User: The target is a Streptomyces GIY-YIG nuclease family protein: MFYSVQTAQLRKSAEYLGTETFPGYCYVVLLPDETVKIGYSNTSETLQQRMKRLKRESEKDHGPGFEVLAVLPGGCAMEAVLHHRFYKSRIMGRGERFEFSDEIQDFLAAAPRLSLDLS

My starting antibody Fv is: VH: QVQLVESGGGVVQPGRSLRLSCAASGFTRKILSMHWVRQAPGKGLEWVAVIRVYGGAKYYADSVKGRFTISRDNSKNTLYLQMNSLRAEDTAVYYCARRDSPDGSSNLKSYIWGQGTMVTVSS VL: DIQMTQSPSTLSASVGDRVTITCRASQSISSNLAWYQQKPGKAPKLLIYKASNLQSGVPLRFSGSGSGTEFTLTISSLQPDDFATYYCQQQLGMYTFGQGTKVEIK

Modelled complex:
Amino acid sequence: MFYSVQTAQLRKSAEYLGTETFPGYCYVVLLPDETVKIGYSNTSETLQQRMKRLKRESEKDHGPGFEVLAVLPGGCAMEAVLHHRFYKSRIMGRGERFEFSDEIQDFLAAAPRLSLDLS
Amino acid sequence: QVQLVESGGGVVQPGRSLRLSCAASGFTRKILSMHWVRQAPGKGLEWVAVIRVYGGAKYYADSVKGRFTISRDNSKNTLYLQMNSLRAEDTAVYYCARRDSPDGSSNLKSYIWGQGTMVTVSS
Amino acid sequence: DIQMTQSPSTLSASVGDRVTITCRASQSISSNLAWYQQKPGKAPKLLIYKASNLQSGVPLRFSGSGSGTEFTLTISSLQPDDFATYYCQQQLGMYTFGQGTKVEIK
């Protein structure tokens, strides 16, 4: 599922944290156990290749259930924003993992999107 | 307060089709996923299928893949299981179950289960 | 698929006994394991989620432990209401159940 970019929300995030000036992408993925991983990718690997690799690794280790929920600009800066924003949903001992809480679902429903070809 | 009620079970011949429904009532929080689980008479529980509410992804047990289709009517908050090419080994009580989204103050919520509907596949 | 193996298949016990049921996963599932209780003619009832978390309304005599591939459900002092069949379920992906453990009166 892809999210459309909403200029007003993206600008507010950028003005607060400056995230769009950072290289790379922040990804939000749903894992087979229905928890969320929020990570980032720099420009050393195409985003499509990284998502395909993560999907294959997840399916090899844990079966089906890996899904890309969102890809956002701003790399590690955007990742830092989301990790801070969703700290109450964070799974203890797993700094990249979160419960798929109402607040994360609401964010994804309202967030600006980038259109990517992940085929 | 949330109740799940399955319907559509019955006795059918092998090779025939049947559609199960699961209606939810009561006020509820956001849902992560909805499931079908079955139990053959005198046997253990077997997971059958899941649909994830966010994104609509569907997954099936190997024993039913290609024959069963899980679906959801968002406007009616109703879960379906379309069962085609039924076999004797599909005879079971079919339960629907839902997994609610945890909120920020609660890490996990339980599955909510229906009472089941019986499907008998016999000549 | 991740296979779940429960032991024992049947367990005879008396009221007051400490009962231990084990569940082994064919590969690591971290803590993604639930325990259910089922009585004849009834839907399963969730007891434990995420391996060790007690579901609301479940008596404190129930507890769960383990992670990775080995998991245990313990009933510290068996009560008459606890004679039932117990199932583990991995919830990492494909949601497979163990074959069940029937707890019977000795």
């Amino acid at each position: 599922m892809f999210y459309s970019v909403q200029t007003a929300q993206l600008r507010k995030s950028a003005e607060y944290l400056g995230t769009e000036t950072f290289p790379g992408y922040c990804y939000v993925v749903l894992l087979p156990d229905e928890t969320v991983k929020i990570g980032y990718s720099n420009t050393s690997e195409t985003l499509q290749q990284r998502m395909k690799r993560l999907k294959r690794e997840s399916e090899k280790d844990h079966g089906p259930g890996f899904e890309v929920l969102a890809v956002l600009p701003g790399g590690c800066a955007m990742e830092a924003v989301l990790h801070h924003r969703f700290y109450k949903s964070r799974i203890m001992g797993r700094g990249e993992r979160f419960e798929f809480s109402d607040e994360i679902q609401d964010f994804l429903a309202a967030a600006p999107r980038l259109s990517l070809d992940l085929s | 307060q949330v109740q799940l009620v399955e319907s559509g079970g019955g006795v059918v011949q092998p090779g025939r089709s049947l559609r199960l429904s699961c209606a939810a009532s009561g006020f509820t929080r956001k849902i992560l996923s909805m499931h079908w689980v079955r139990q053959a008479p005198g046997k253990g529980l077997e997971w059958v299928a899941v649909i994830r509410v966010y994104g609509g992804a569907k997954y099936y047990a190997d024993s039913v893949k290609g024959r069963f289709t899980i679906s959801r009517d968002n406007s009616k908050n109703t879960l379906y299981l379309q069962m085609n090419s039924l076999r004797a080994e599909d005879t079971a009580v079919y339960y629907c179950a839902r997994r609610d989204s945890p909120d920020g103050s609660s890490n996990l919520k339980s599955y909510i289960w229906g009472q089941g509907t019986m499907v008998t596949v016999s000549s | 698929d991740i296979q779940m193996t429960q032991s024992p298949s049947t367990l005879s016990a008396s009221v007051g006994d400490r009962v231990t049921i084990t569940c082994r996963a064919s590969q690591s599932i971290s803590s993604n394991l639930a325990w259910y209780q089922q009585k004849p003619g009834k839907a399963p009832k969730l007891l434990i989620y995420k391996a060790s978390n007690l579901q609301s309304g479940v008596p404190l005599r129930f507890s769960g432990s383990g992670s990775g591939t080995e998991f245990t459900l313990t009933i510290s002092s068996l009560q008459p209401d606890d004679f039932a069949t117990y199932y583990c379920q991995q919830q990492l992906g494909m949601y497979t159940f163990g074959q069940g453990t029937k707890v019977e009166i000795k």

How does it sit?

Advisor: All structures and outcomes here are computed predictions, untested by experiment. Numbering runs sequentially along each chain, without an antibody scheme.

The site is acidic. Heavy-chain R52 forms salt bridges with target E34 and E67, heavy-chain R99 pairs with E34, and heavy-chain K30 with D106. Heavy-chain Y54 rests against the target's hydrophobic L69, F100 and L108, while the light chain reaches D33, H62, P64 and E99. This design is our first reference.

User: What happens with heavy-chain R52H and P102T plus light-chain M94Y?

Advisor: Predicted binding is sharply reduced. The reference has R52, in CDR-H2, bridging two target glutamates, P102 against target F100, and M94 against target P64. The variant has no reliable placement. Shorter, mostly neutral histidine probably cannot replace arginine, but no swap is isolated.

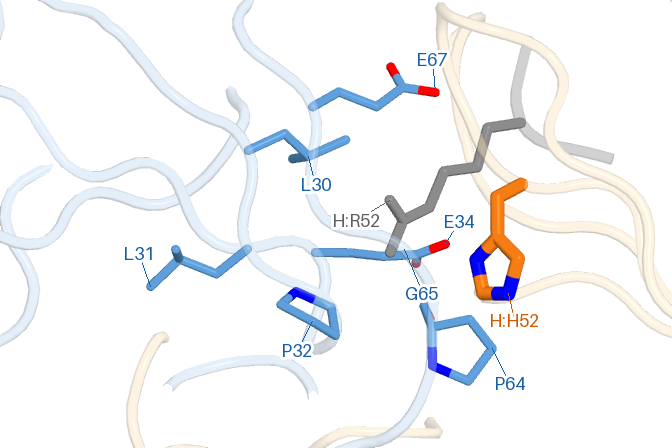
Heavy-chain R52H near target E34 and E67, with the old side chain gray, the new one orange and target residues blue. Throughout, dashed lines are the polar contacts of just the one model drawn; only those that persist from model to model count as bonds in the text.

User: And heavy-chain S101A?

Advisor: It is predicted to be beneficial and becomes the reference. This CDR-H3 serine hydrogen-bonds to target D102, Q105 and the F100 backbone, whereas alanine only grazes them. However, the heavy-chain G104 backbone now bonds to target D102, and heavy-chain K109 pairs with target E99. The loop may settle better without the hydroxyl.

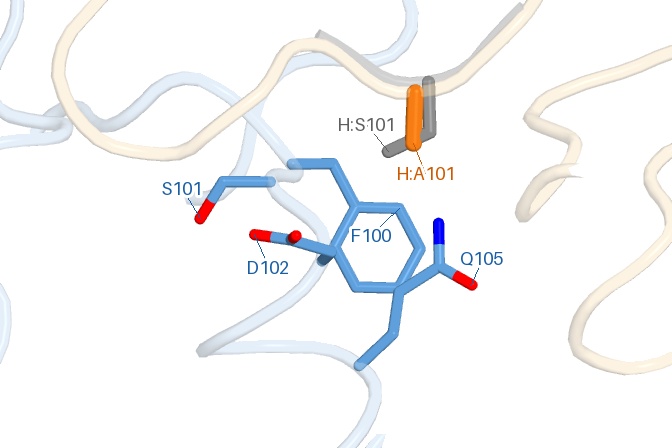
Heavy-chain S101A beside target F100, D102 and Q105.

User: How about heavy-chain L32I and R99F with light-chain Y95F?

Advisor: They are predicted to destabilize the complex severely, leaving its arrangement uncertain. Beforehand, L32 touches target F100, R99 pairs with target E34, and Y95 skims target P32 and E34. Losing R99's charge is a plausible cause, though the effects cannot be separated.

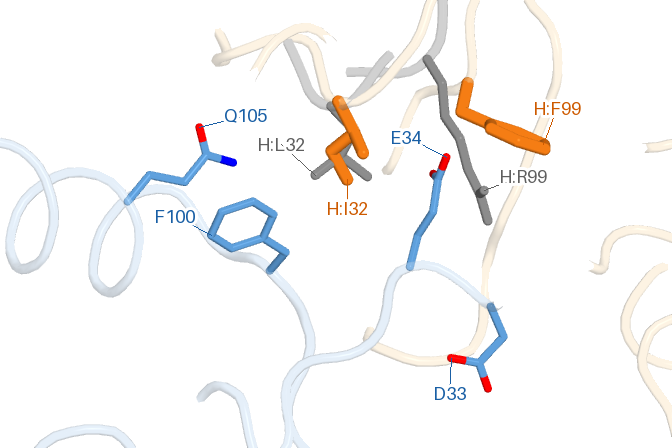
Heavy-chain L32I and R99F near target E34 and F100.

User: What does heavy-chain G55T do?

Advisor: Predicted binding is improved, so the reference takes this swap too. Glycine at this CDR-H2 position makes no lasting contact. Threonine lies against target E67 and hydrogen-bonds to it, apparently giving that carboxylate an extra partner with little added bulk.

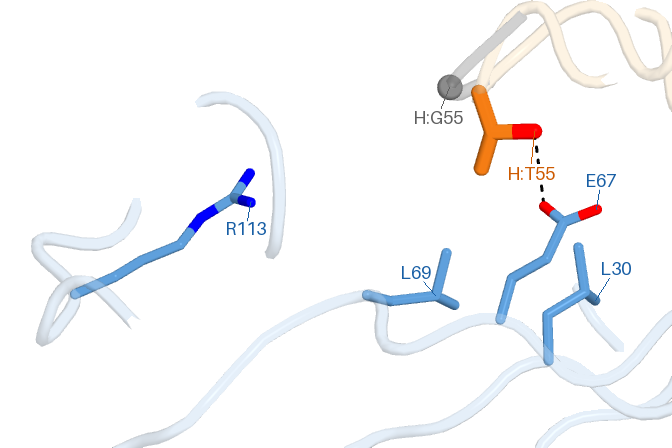
Heavy-chain G55T beside target E67 and L69.

User: What about heavy-chain R52E?

Advisor: The swap is predicted to be strongly deleterious. Arginine pairs with target E34 and E67 and bonds to the target backbone at L31, P32 and G65. No dependable pose emerges with glutamate, whose negative charge would presumably repel both acids.

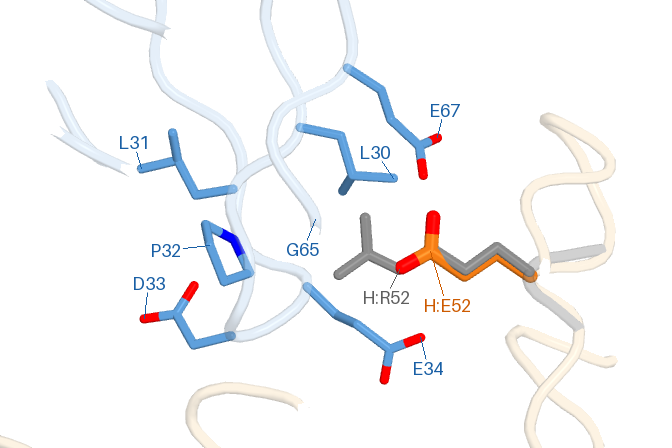
Heavy-chain R52E laid onto the reference's pose, near target E34 and E67.

User: And heavy-chain Y54F?

Advisor: This is predicted to stabilize the complex and joins the reference. The ring still meets target L69, F100, Q105 and L108, giving up only tyrosine's hydrogen bond to target R113. A largely hydrophobic patch may prefer a ring without a polar tip.

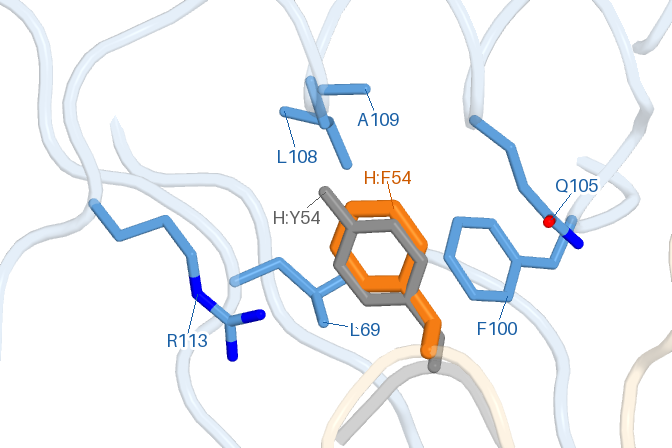
Heavy-chain Y54F among target L69, F100, L108 and R113.

User: Suppose I combine heavy-chain R52V and N107K with light-chain K50P?

Advisor: Predicted binding is reduced, and the reference stays. Valine merely brushes target L30, losing arginine's salt bridges and backbone bonds, and heavy-chain T55 lets go of its bond to target E67. K107, replacing a loosely engaged asparagine, bonds to the target R90 backbone, while P50 drops lysine's faint contact with target T35 and E99. The losses around position 52 probably outweigh the gain.

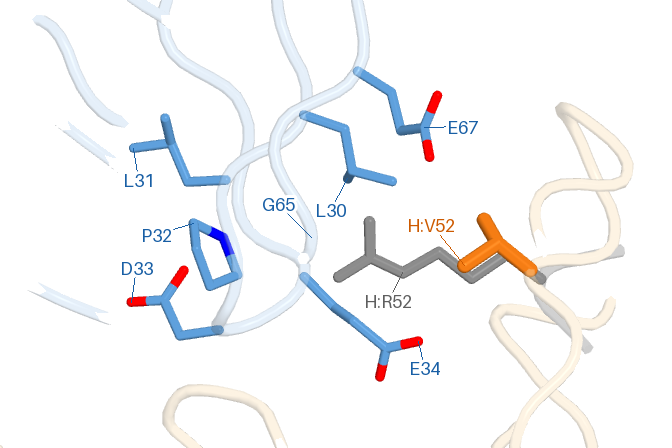
Heavy-chain R52V near target L30, E34 and E67.

User: What comes of heavy-chain D103T?

Advisor: It is predicted to be neutral, so it is not kept. This CDR-H3 aspartate hardly reaches target D102. Threonine sits closer, but heavy-chain P102 loses contact with target S101, perhaps offsetting that.

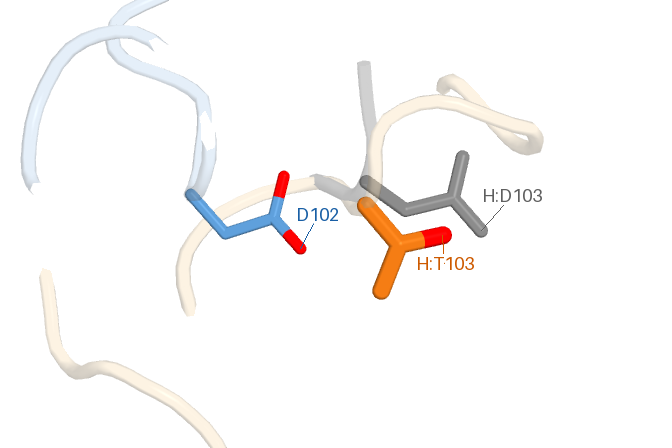
Heavy-chain D103T beside target D102.

User: How do heavy-chain R52M, F54Y and D103E fare together?

Advisor: Predicted binding is greatly reduced. Methionine touches target E34 but supplies none of arginine's salt bridges or backbone bonds. Tyrosine keeps the ring's contacts, though it undoes an earlier favorable swap, and the longer E103 brings negative charge close to target D102. Each could contribute.

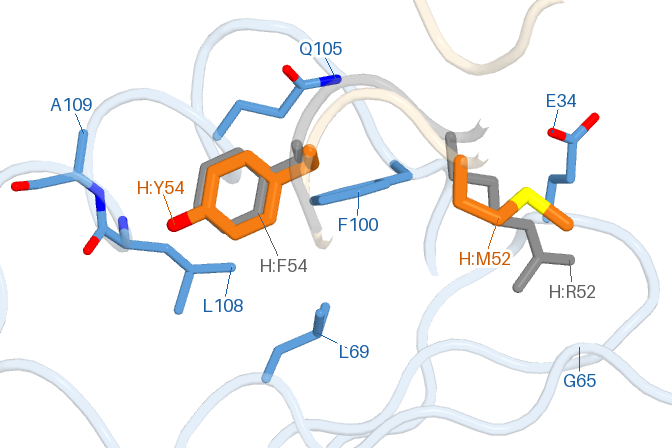
Heavy-chain R52M and F54Y near target E34, L69 and F100.

User: And heavy-chain K109R?

Advisor: Predicted binding is essentially unchanged, and the reference keeps lysine. Either residue forms a salt bridge from CDR-H3 to target E99. The heavy-chain G104 backbone bond to target D102 disappears at little apparent cost.

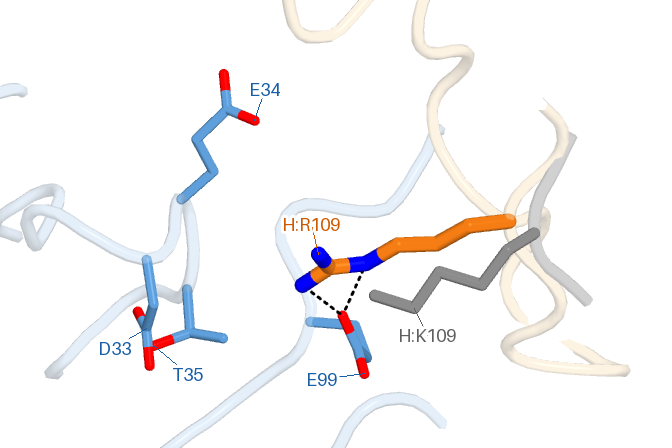
Heavy-chain K109R near target E99.

User: What about heavy-chain D103F?

Advisor: This is predicted to be neutral and is left out. Phenylalanine leans on target D102, which aspartate only skirts, but a ring has little to gain from a carboxylate. Like the threonine round, it suggests a tolerant position.

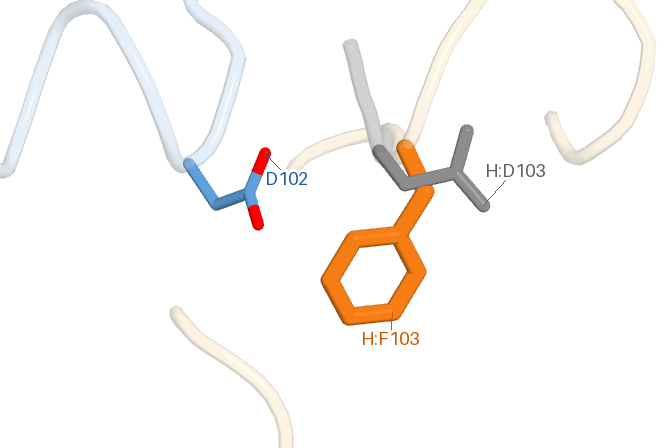
Heavy-chain D103F beside target D102.

User: What does heavy-chain I31R do?

Advisor: It is predicted to destabilize the complex. Both residues at this CDR-H1 position just graze target Q105, so the new charge finds no partner. Heavy-chain L32 loses contact with target E34, and heavy-chain P102 with target E99 and S101, suggesting an indirect disturbance of the loops.

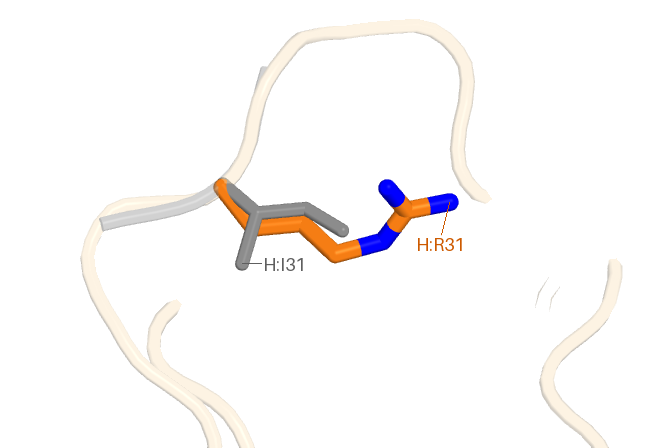
Heavy-chain I31R, with no target residue close enough to draw.

User: And light-chain Y95S?

Advisor: Predicted binding stays about level, as does the reference. Serine gives up this CDR-L3 tyrosine's light touch on target P32 and E34. Light-chain L92 and G93 gain contacts with target P32, while heavy-chain P102 and G104 lose theirs with target S101 and D102. These shifts may cancel.

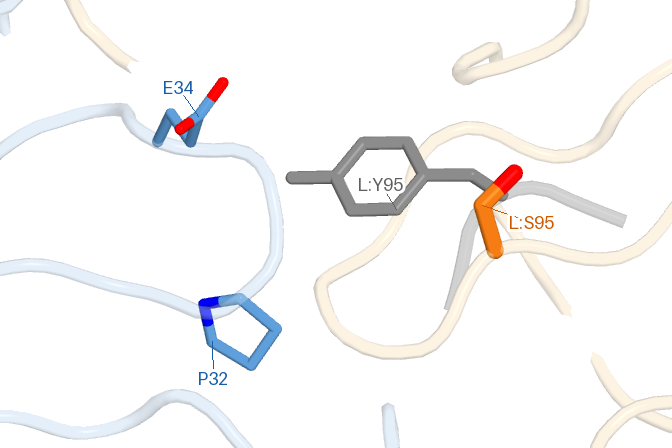
Light-chain Y95S near target P32 and E34.

User: What follows from heavy-chain L32I, N107L and K109Q?

Advisor: Together they are predicted to be beneficial, giving a new reference. I32 retains leucine's contacts with target E34 and F100. L107 nestles against target S89 and E99, which asparagine scarcely reaches, while Q109 surrenders lysine's salt bridge to E99. The heavy-chain I31 backbone also gains a hydrogen bond to target Q105. A closer fit may repay the lost charge pair, but no single swap can take the credit.

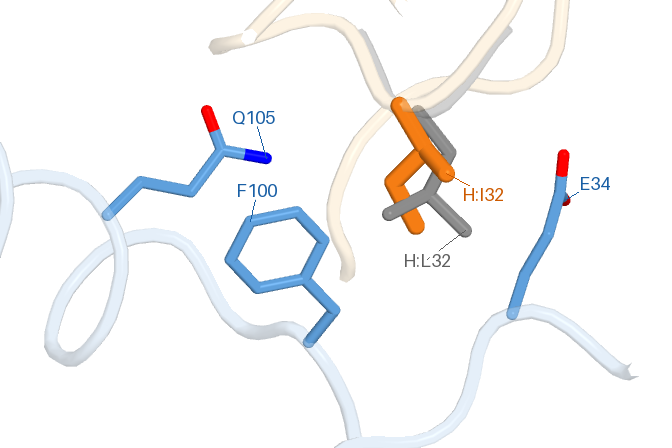
Heavy-chain L32I beside target E34, F100 and Q105.

User: How about heavy-chain I32E with light-chain N32Y and L92H?

Advisor: Predicted binding is heavily reduced. Heavy-chain E32 still touches target F100, but puts a negative charge beside target E34, where isoleucine fits without repulsion. Light-chain Y32 trades contact with target D33 for T35, and light-chain H92 hydrogen-bonds to target H62 and the D33 backbone. Heavy-chain R99 also loses a salt bridge to target E99. Charge repulsion is the likeliest explanation, though it is not tested alone.

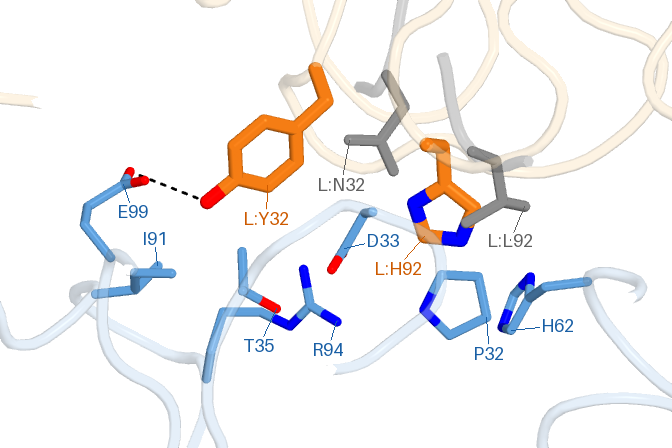
Light-chain L92H and N32Y near target D33, T35 and H62.

User: And heavy-chain F54V, R99W and G104N?

Advisor: The combination is predicted to be deleterious. Valine touches target F100 and Q105 but misses L69 and L108, which phenylalanine covers. Tryptophan stays against target E34 without arginine's salt bridges to E34 and E99. N104 bonds to target E103, replacing glycine's backbone bond to target D102. Lost hydrophobic coverage and lost charge could both matter.

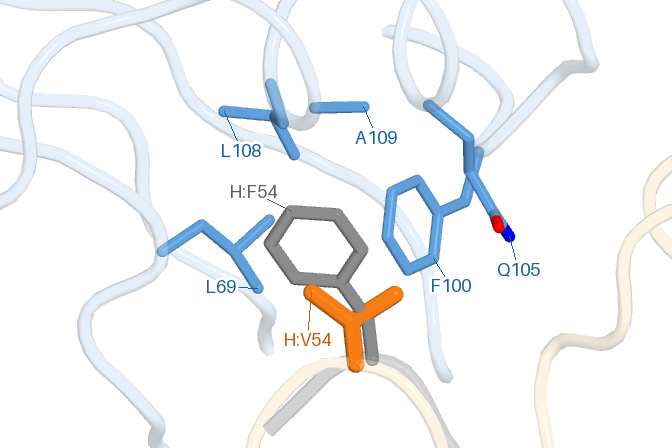
Heavy-chain F54V near target L69, F100 and L108.

User: Which design is best overall?

Advisor: The one carrying heavy-chain L32I, Y54F, G55T, S101A, N107L and K109Q, with the original light chain. Its predicted binding is greatly improved over the start, and its interface is modelled with confidence.

Its sequence is: VH: QVQLVESGGGVVQPGRSLRLSCAASGFTRKIISMHWVRQAPGKGLEWVAVIRVFTGAKYYADSVKGRFTISRDNSKNTLYLQMNSLRAEDTAVYYCARRDAPDGSSLLQSYIWGQGTMVTVSS VL: DIQMTQSPSTLSASVGDRVTITCRASQSISSNLAWYQQKPGKAPKLLIYKASNLQSGVPLRFSGSGSGTEFTLTISSLQPDDFATYYCQQQLGMYTFGQGTKVEIK

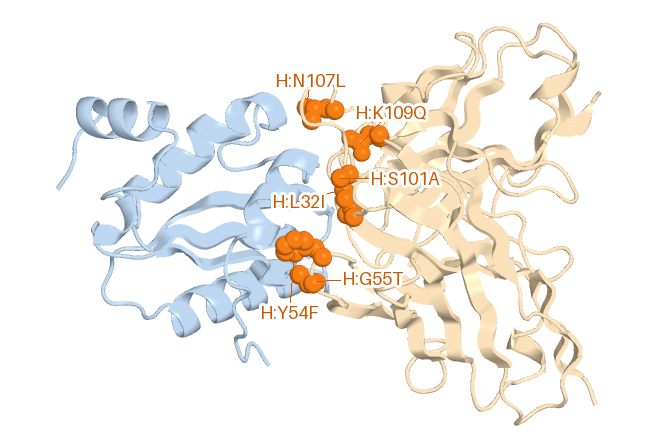
The final complex, with the target pale blue, the binder pale orange and side chains that differ from the start as orange spheres.

User: What does this target want from a binder?

Advisor: The predictions favor positive charge placed directly against its acids: heavy-chain R52 at target E34 and E67, and heavy-chain R99 at E34 and E99. Every design replacing either arginine fares worse, although only R52E isolates the effect. Heavy-chain K30 pairs with target D106 but is never varied.

Around these, they favor phenylalanine at heavy-chain 54 over target L69, F100 and L108, a small hydrogen-bond donor at 55 for target E67, and alanine at 101. Hydrophobic residues at heavy-chain 32 and 107 also appear suitable, while heavy-chain 103 and light-chain 95 tolerate some change.

They argue against acidic side chains facing target E34 or E67, and against arginine at heavy-chain 31, where it has no partner. Extra hydrogen bonds are no guarantee either: predicted binding is improved when heavy-chain 54 and 101 each shed a hydroxyl.